A binder for this site on the DUF7298 domain-containing protein has to reconcile two kinds of chemistry. The strands and loops of the site present phenylalanine and methionine side chains alongside charged groups, hydroxyls and exposed backbone. Covering the nonpolar groups releases ordered water, but any polar group buried with them needs a new partner to replace the water it loses.

Target sequence: MGAGLYPPPTNANLPRGTRYYSALGATAYVGDTETRAYLATFDAEPTRLYRITLNLAVVDSDSDNTTYRGAMQSATVRARWALGTDATVSSSDLGAFFASTFTDDSTSGSGQNHDWFLGGVTAGPVAVAITLKATRSPATGTGGLGQVRILTQGGNTTSLHIEDIGAWPPP

Starting design, a helical minibinder of 70 residues: DDDAEIDDDDSDEDKLIVRNFRYYLKEMVKELKAGSISASNVQQMIRIYVRKFGKKFEKRMWRIYRKLAQ

Structure prediction before any mutation:
């Protein structure tokens, strides 16, 4: 510790910080079937609460809406988790959010983020998957119409951050 | 009946917009009722689609949402 100081008292409610961070690349296009887009692994403790933050740069569509006027779509972005080093589309659900997309009016480069929370898990490796699925109105398709992806654009990057934010259960 | 929100006097394009919105929102409301997606996120998506297609659809789109989310 610094000169003349003793170690500060340990307080279980204090955050312990980052357990996983990665800047993430663009995904492949995904249709109506939930598909894993990203996988993270971190070491968990049962007495800790973790915040999982996806900082999403852009959701992109692979269609020109001149053929499909009135087509509406979004990406469903979901987190799932499992003990061990692998999580899949069948793993435990943490919930989801819808991110907007338009073929000719793509969301501008403003970021969108979402938090999920995970606590009380068995000590050891935990995997977190981010999954992606198109949610859309019916369309008569050209190839790729209605598919979605997460895209890094300009100076905006997609990232996944997992933080130890305090004790589990919370006080 | 959600078909009550489609006006016979609407253009073919406008009828398609309303019909597609109803179908799209049914899919979103399934996740809402399952507790997987927040109501605020669904409402944000509705506002985005009203902005895209025009304010003339606003009352109808919100009425469809209120009926489906009950």
């Amino acid at each position: 510790m610094g000169a003349g100081l003793y170690p500060p008292p340990t307080n279980a409610n204090l955050p312990r910080g980052t357990r996983y961070y990665s800047a993430l690349g663009a995904t492949a296009y995904v249709g109506d079937t939930e598909t894993r887009a990203y996988l993270a692994t971190f070491d968990a403790e049962p007495t800790r609460l973790y915040r999982i933050t996806l900082n999403l740069a852009v959701v992109d569509s692979d269609s020109d809406n001149t053929t499909y006027r009135g087509a509406m779509q979004s990406a469903t972005v979901r987190a799932r988790w499992a003990l061990g080093t692998d999580a899949t589309v069948s793993s435990s659900d943490l919930g989801a959010f819808f991110a907007s997309t338009f073929t000719d009016d793509s969301t501008s480069g403003s970021g969108q983020n979402h938090d999920w929370f995970l606590g009380g898990v068995t000590a050891g490796p935990v995997a977190v998957a981010i999954t992606l699925k198109a949610t859309r109105s019916p369309a008569t398709g050209t190839g790729g119409l209605g598919q979605v992806r997460i895209l890094t654009q300009g100076g905006n990057t997609t990232s996944l951050h997992i933080e130890d934010i305090g004790a589990w259960p919370p006080p | 009946d959600d078909d009550a929100e489609i006006d016979d006097d609407d253009s073919d394009e406008d009828k398609l917009i309303v019909r597609n919105f109803r179908y799209y929102l049914k899919e979103m409301v399934k996740e809402l009722k399952a507790g997987s997606i927040s109501a605020s996120n669904v409402q944000q998506m509705i506002r985005i689609y009203v902005r895209k297609f025009g304010k003339k659809f606003e009352k109808r789109m919100w009425r469809i949402y209120r009926k489906l989310a009950q």

All structures and effects on binding are computed rather than measured, and rest on how a model rates each predicted interface. Every trial alters the current lead, initially the starting design, and is judged against it.

## Trial 1: S36R and I37L

Substituting S36R and I37L in a binder loop gives a predicted loss. The first adds a long, positively charged side chain, and the second moves a branch point away from the backbone. Neither the starting design nor the variant can be placed reliably on the target, so contacts cannot explain the difference. The starting design remains the current lead.

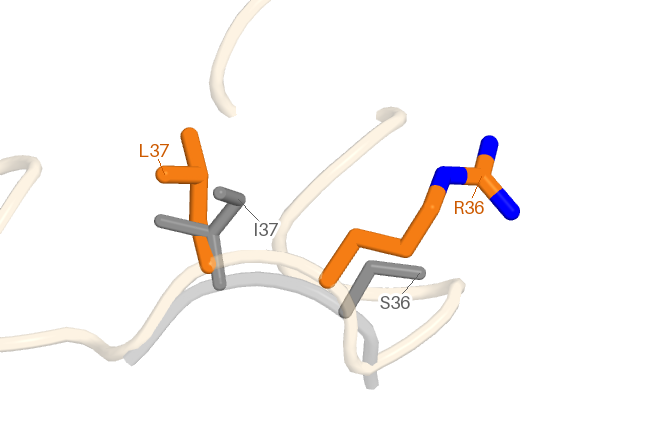
S36R and I37L, with the old binder overlaid on the new pose, old side chains gray, new ones orange, and no target residue (blue in other close-ups) near enough to draw. Here and below, any dashes link polar atoms that lie close in one sampled model; a bond that most other predictions lack is treated as absent in the text.

## Trial 2: F21R

With F21R in helix 1, the binder is predicted to bind worse. An aromatic ring gives way to a flexible cation, but with the binding mode uncertain before and after, no particular interaction can be blamed. F21 is retained.

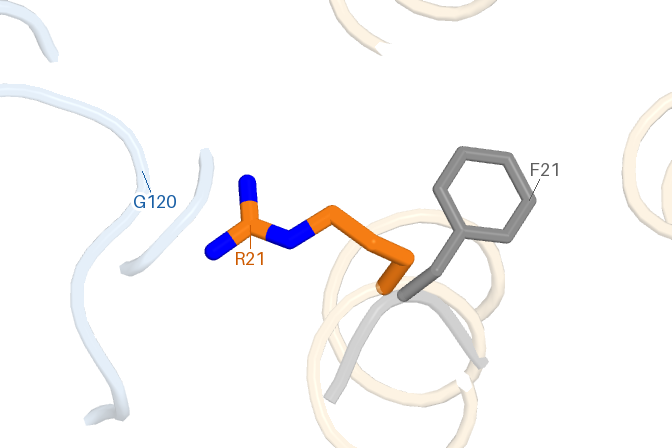
F21R and target G120, with the old binder overlaid on the new pose.

## Trial 3: E13F and I37W

The combination of E13F in helix 1 and I37W in the loop is inferior by the score and is dropped. Both substitutions add aromatic surface, yet the binder still finds no well-defined position on the target, and their separate effects are unknown.

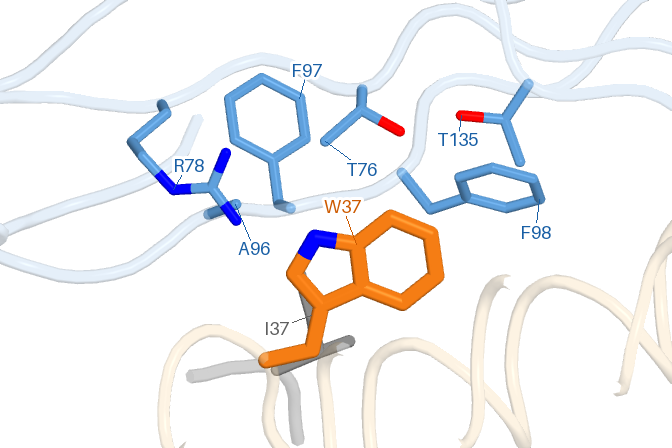
I37W with target T76, R78, A96, F97, F98 and T135.

## Trial 4: M61E

Predicted binding is reduced by M61E in helix 3. Putting a charge in place of a nonpolar side chain could disturb packing between the binder's helices, though there is no dependable complex against which to check that idea. Methionine stays.

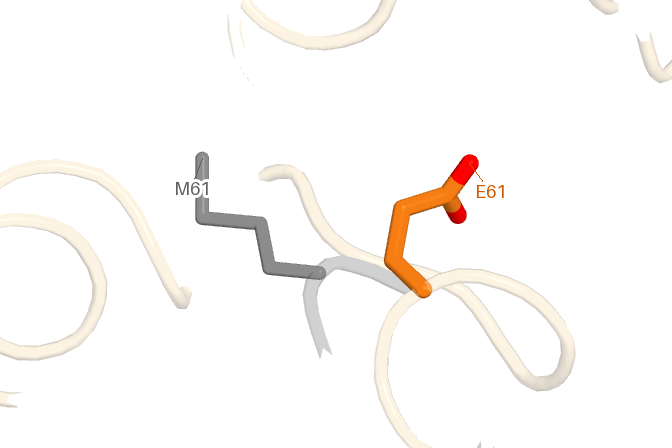
M61E, with the old binder overlaid on the new pose and no target residue within drawing range.

## Trial 5: M28Y and I48F

Pairing M28Y in helix 1 with I48F in helix 2 is predicted to diminish binding. Each replaces an aliphatic side chain with a bulkier ring. The interface remains unresolved, leaving the cause open, and neither substitution is kept.

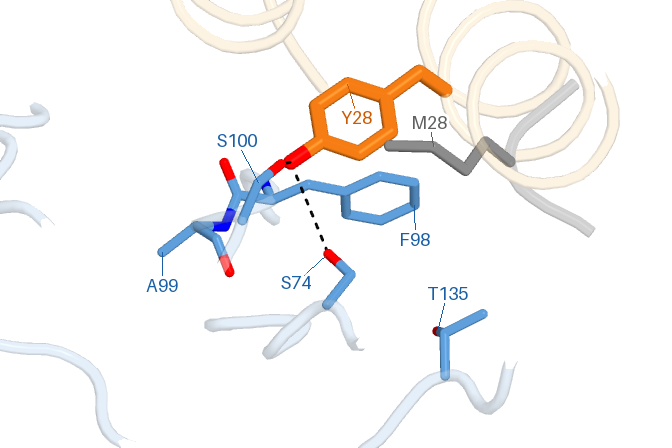
M28Y with target S74, F98, A99, S100 and T135.

## Trial 6: N41F and M45Q

N41F and M45Q, a turn apart on helix 2, together produce a predicted loss. One position gives up an amide while the other acquires one. No trustworthy contacts are available to interpret the exchange, and the starting design is still the current lead.

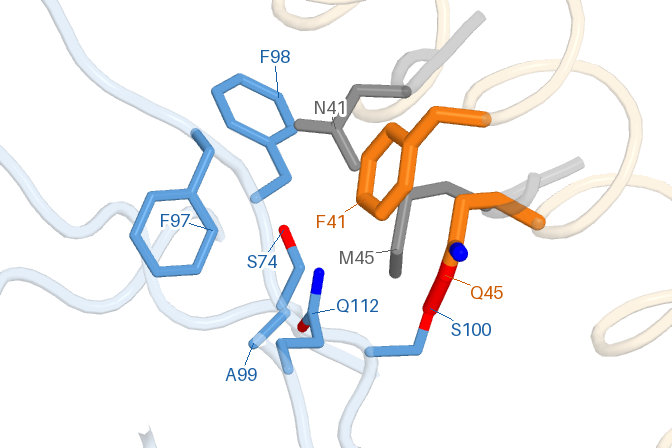
N41F and M45Q with target S74, F97, F98, A99, S100 and Q112.

## Trial 7: I37V

The loop substitution I37V brings a large predicted gain. The binder now takes up a defined position, with V37 resting against target A96 and F98. Valine keeps the branching of isoleucine but is one carbon smaller, which suggests that the loop needs a compact nonpolar group to settle against this strand. The earlier leucine and tryptophan variants fit that reading, although each carried a second change. This variant becomes the current lead.

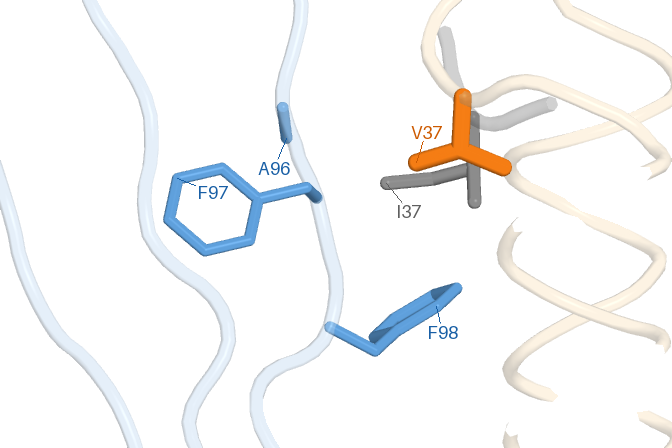
I37V with target A96, F97 and F98.

## Trial 8: F21M

Predicted binding is essentially unchanged by F21M. Methionine lies against target M72 just as phenylalanine does, so either hydrophobic side chain appears adequate. Nearby, binder N20 gains hydrogen bonds to target S137, while binder Y23 loses contact with target P138. These shifts may offset each other, and the current lead keeps F21.

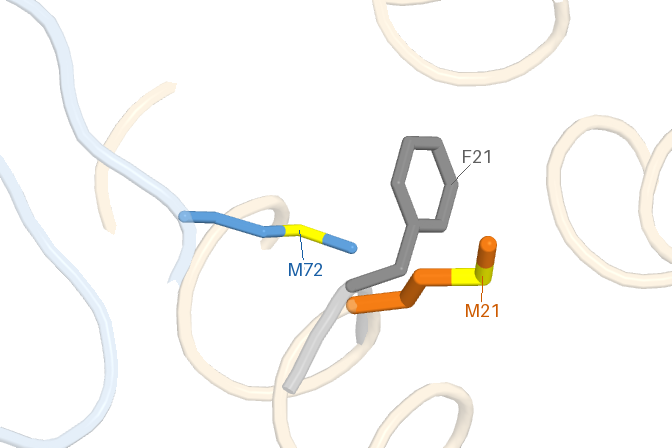
F21M with target M72.

## Trial 9: E31S

E31S, in helix 1, is predicted to bind far worse. In the current lead, E31 forms a salt bridge with target R78 and lies against target F98. Serine has neither the charge nor the length for this double role, which may be why the variant has no reliable placement. Glutamate is retained.

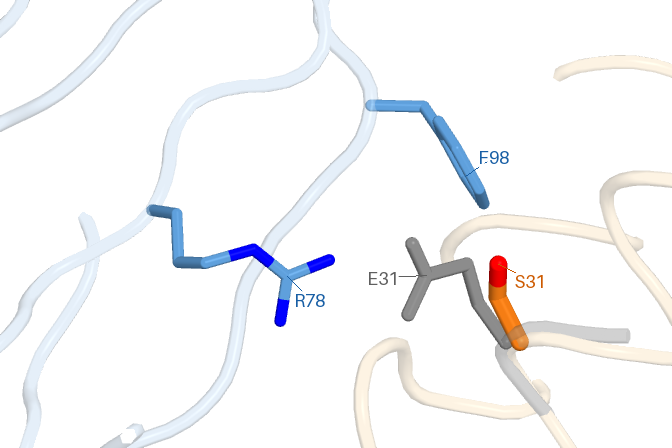
E31S overlaid on the earlier design's pose, with target R78 and F98.

## Trial 10: F21R and Y23R

Introducing F21R and Y23R together causes a large predicted loss, and both are discarded. Beforehand, binder F21 touches target M72, and binder Y23 covers target S137 and P138; afterwards the binding mode is uncertain. A charge beside the nonpolar M72 is a plausible cost, in keeping with trial 2, but the contribution of Y23R is not isolated.

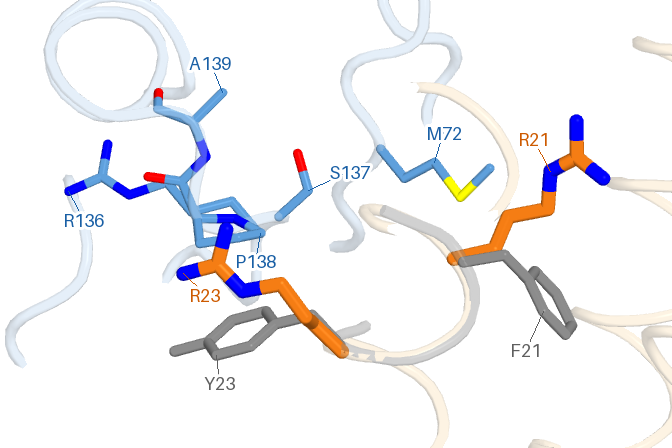
F21R and Y23R overlaid on the earlier design's pose, with target M72, R136, S137, P138 and A139.

## Trial 11: K52M

The helix 2 substitution K52M is far inferior by the score. Binder K52 lies against target F102, whereas the methionine variant cannot be positioned with confidence. Since methionine preserves a long nonpolar chain, the missing amino group may be what matters, perhaps through attraction to the aromatic ring or nearby polar atoms. Lysine stays.

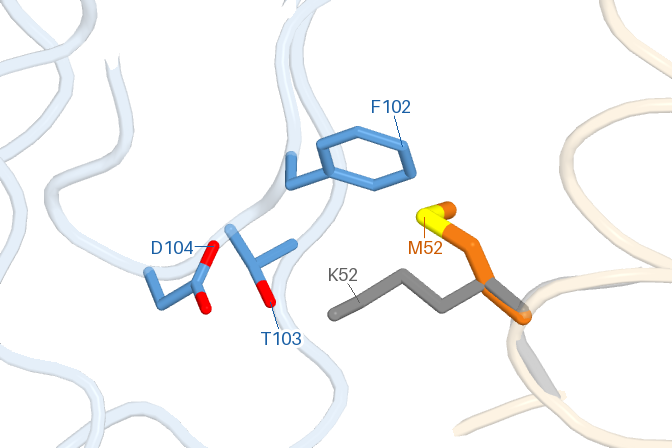
K52M overlaid on the earlier design's pose, with target F102, T103 and D104.

## Trial 12: E31D

Predicted binding is sharply reduced by E31D, which is not carried forward. The arrangement in which E31 meets target R78 and F98 gives way to an ill-defined complex. Aspartate keeps the negative charge but is a methylene shorter, so reach appears to be needed even when the charge is present.

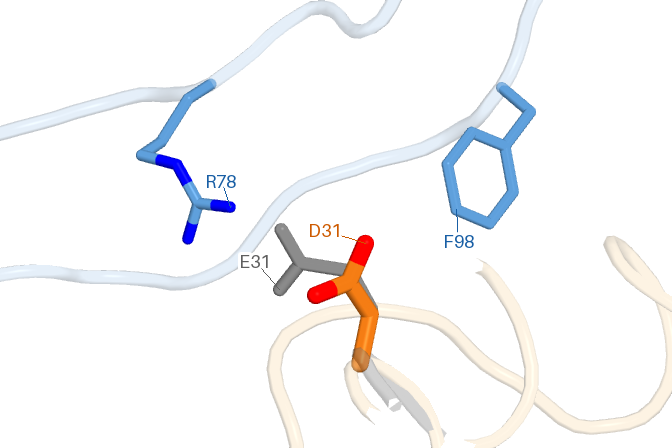
E31D overlaid on the earlier design's pose, with target R78 and F98.

## Trial 13: M45F and K52R

With M45F and K52R, the design is predicted to bind much worse. In the current lead, M45 contacts target F98 and S100, and K52 contacts target F102; the variant has no dependable interface. Either the rigid ring or the broader guanidinium group might crowd this face of helix 2, but the trial cannot distinguish them. Neither is kept.

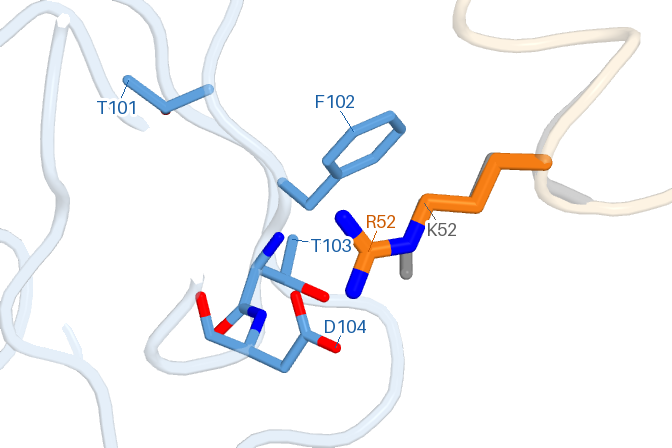
K52R overlaid on the earlier design's pose, with target T101, F102, T103 and D104.

## Trial 14: E31Y

E31Y leads to a large predicted loss. Tyrosine could in principle stack with target F98, but it cannot replace the salt bridge to target R78, and the binder's position again becomes uncertain. Taken with serine and aspartate, this suggests that position 31 needs both the charge and the length of glutamate, which remains in place.

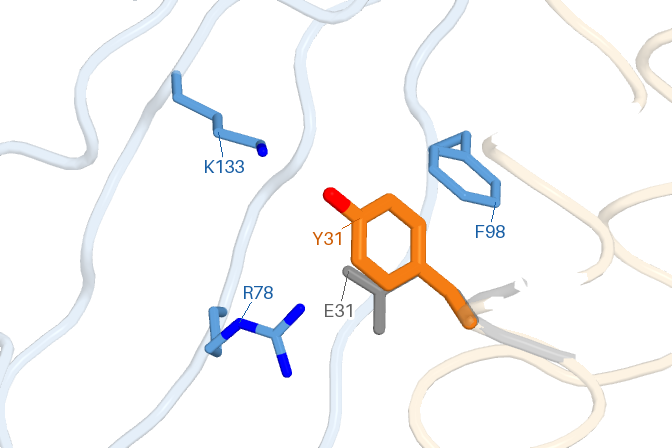
E31Y overlaid on the earlier design's pose, with target R78, F98 and K133.

## Trial 15: Y23A

Y23A in helix 1 is predicted to boost binding. Tyrosine leans on target S137 and P138, while alanine only grazes S137. Elsewhere, binder N20 gains contact with target M72 and a backbone hydrogen bond to target S137, and binder Y49 now meets target Q73. Removing the ring may let the neighboring surfaces fit more closely, outweighing the contact given up. Y23A joins I37V in the current lead.

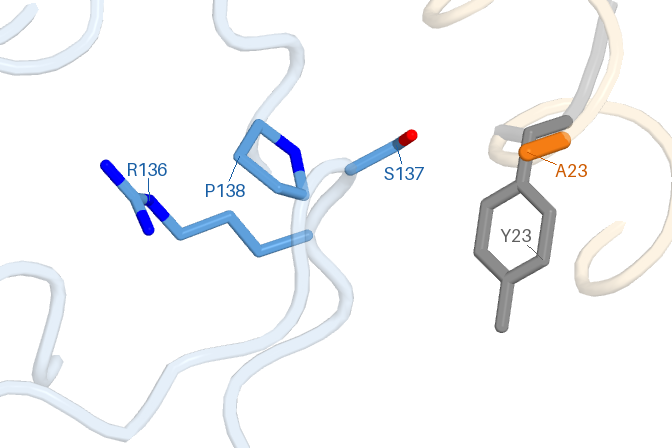
Y23A with target R136, S137 and P138.

## Trial 16: I48Y

After I48Y in helix 2, predicted binding is greatly reduced. Isoleucine sits against target F102, but tyrosine makes no consistent contact with the target, and binder Y49 also loses its packing against target Q73. The longer, hydroxyl-tipped ring seems unable to use the space that a branched aliphatic group fills. I48 is retained.

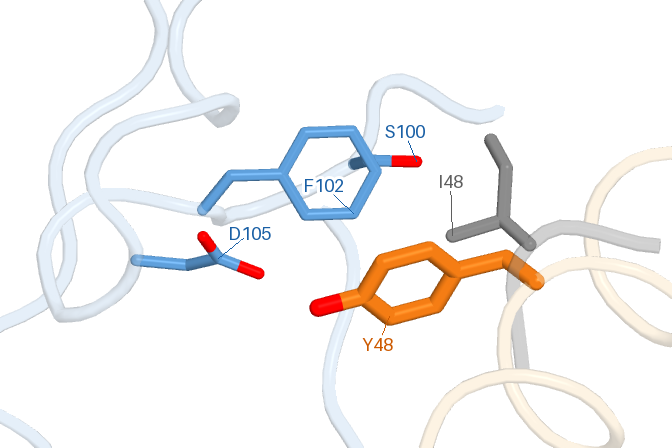
I48Y with target S100, F102 and D105.

## Trial 17: M45Q and Y49Q

M45Q and Y49Q, both in helix 2, yield a predicted gain. Where binder M45 touches target F98 and S100, Q45 keeps the F98 contact and hydrogen bonds to that residue's backbone. Binder Q49 stays against target M72 but gives up the tyrosine's packing and hydrogen bond with target Q73. Binder K52 gains a hydrogen bond to the backbone of target A71, while binder N20 and Y24 lose packing against target M72 and S74, respectively.

Pairing with exposed backbone plausibly repays these losses, though neither substitution can be credited alone. M45Q also appears in the predicted loss of trial 6, with another partner and background. Both glutamines are carried forward.

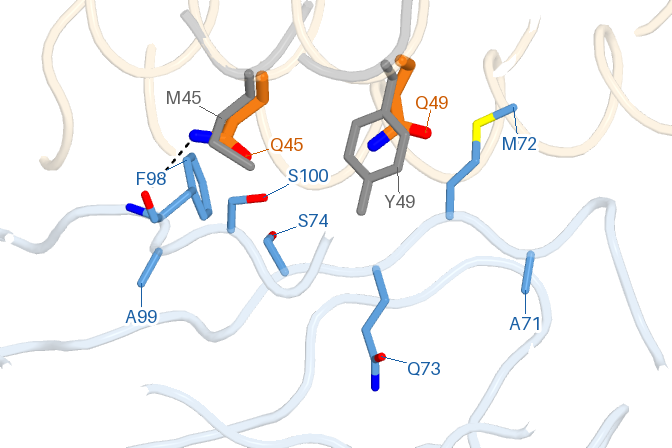
M45Q and Y49Q with target A71, M72, Q73, S74, F98, A99 and S100.

## Trial 18: E31D and N41R

Combining E31D with N41R is far inferior by the score. In the current lead, E31 engages target R78 and F98, while N41 lies against target F97 and F98 and hydrogen bonds to the F98 backbone. The variant has no reliable binding mode and is set aside. E31D alone gives a large predicted loss in trial 12, so little can be concluded about N41R.

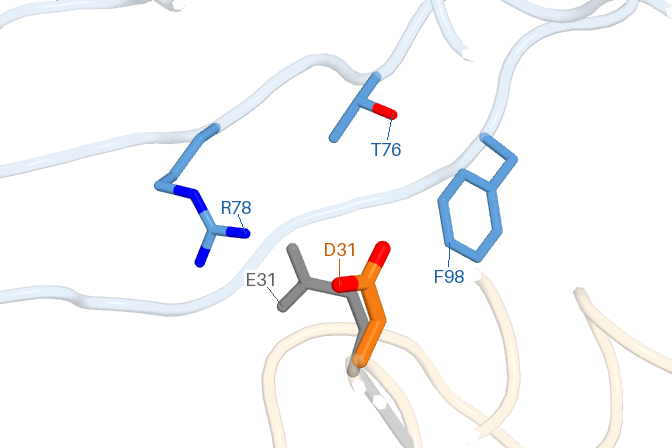
E31D overlaid on the earlier design's pose, with target T76, R78 and F98.

## What the predictions favor

The best design overall is that of trial 17, carrying Y23A, I37V, M45Q and Y49Q. It is predicted to bind far better than the starting design, through a confidently modelled interface.

Final sequence: DDDAEIDDDDSDEDKLIVRNFRAYLKEMVKELKAGSVSASNVQQQIRIQVRKFGKKFEKRMWRIYRKLAQ

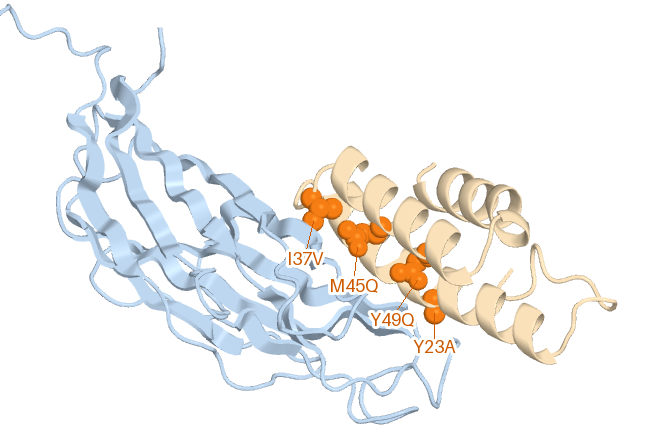
The whole final complex, with the target pale blue, the binder pale orange and side chains that differ from the start as orange spheres.

The predictions favor a binder that surrounds target F98 with closely fitted side chains. Binder M28, V37 and V42 supply nonpolar contact, with compact valine strongly preferred to isoleucine at 37. The amides of binder N41 and Q45 hydrogen bond to the F98 backbone, and binder S36 ties the loop to target D93 and A96. At position 31, glutamate reaches target R78, and none of serine, aspartate or tyrosine stands in for it.

Around target M72, the favored design places F21, Y24, Q49 and F53, with methionine also acceptable at 21 and alanine preferred to tyrosine at 23. Target F102 is met by the branched I48 and the long, cationic K52. Binder N20 adds hydrogen bonds to target G70 and S137, and binder E27 forms a salt bridge with target K133, although neither position is varied here.

The predictions argue against shortening or neutralizing binder E31, and against arginine at 21, tyrosine at 48 or methionine at 52. Every variant that introduces a new aromatic ring is predicted to bind worse, though most carry more than one substitution. On this evidence, the modelled site rewards side chains of closely matched size, with polar groups placed to meet its charges and exposed backbone.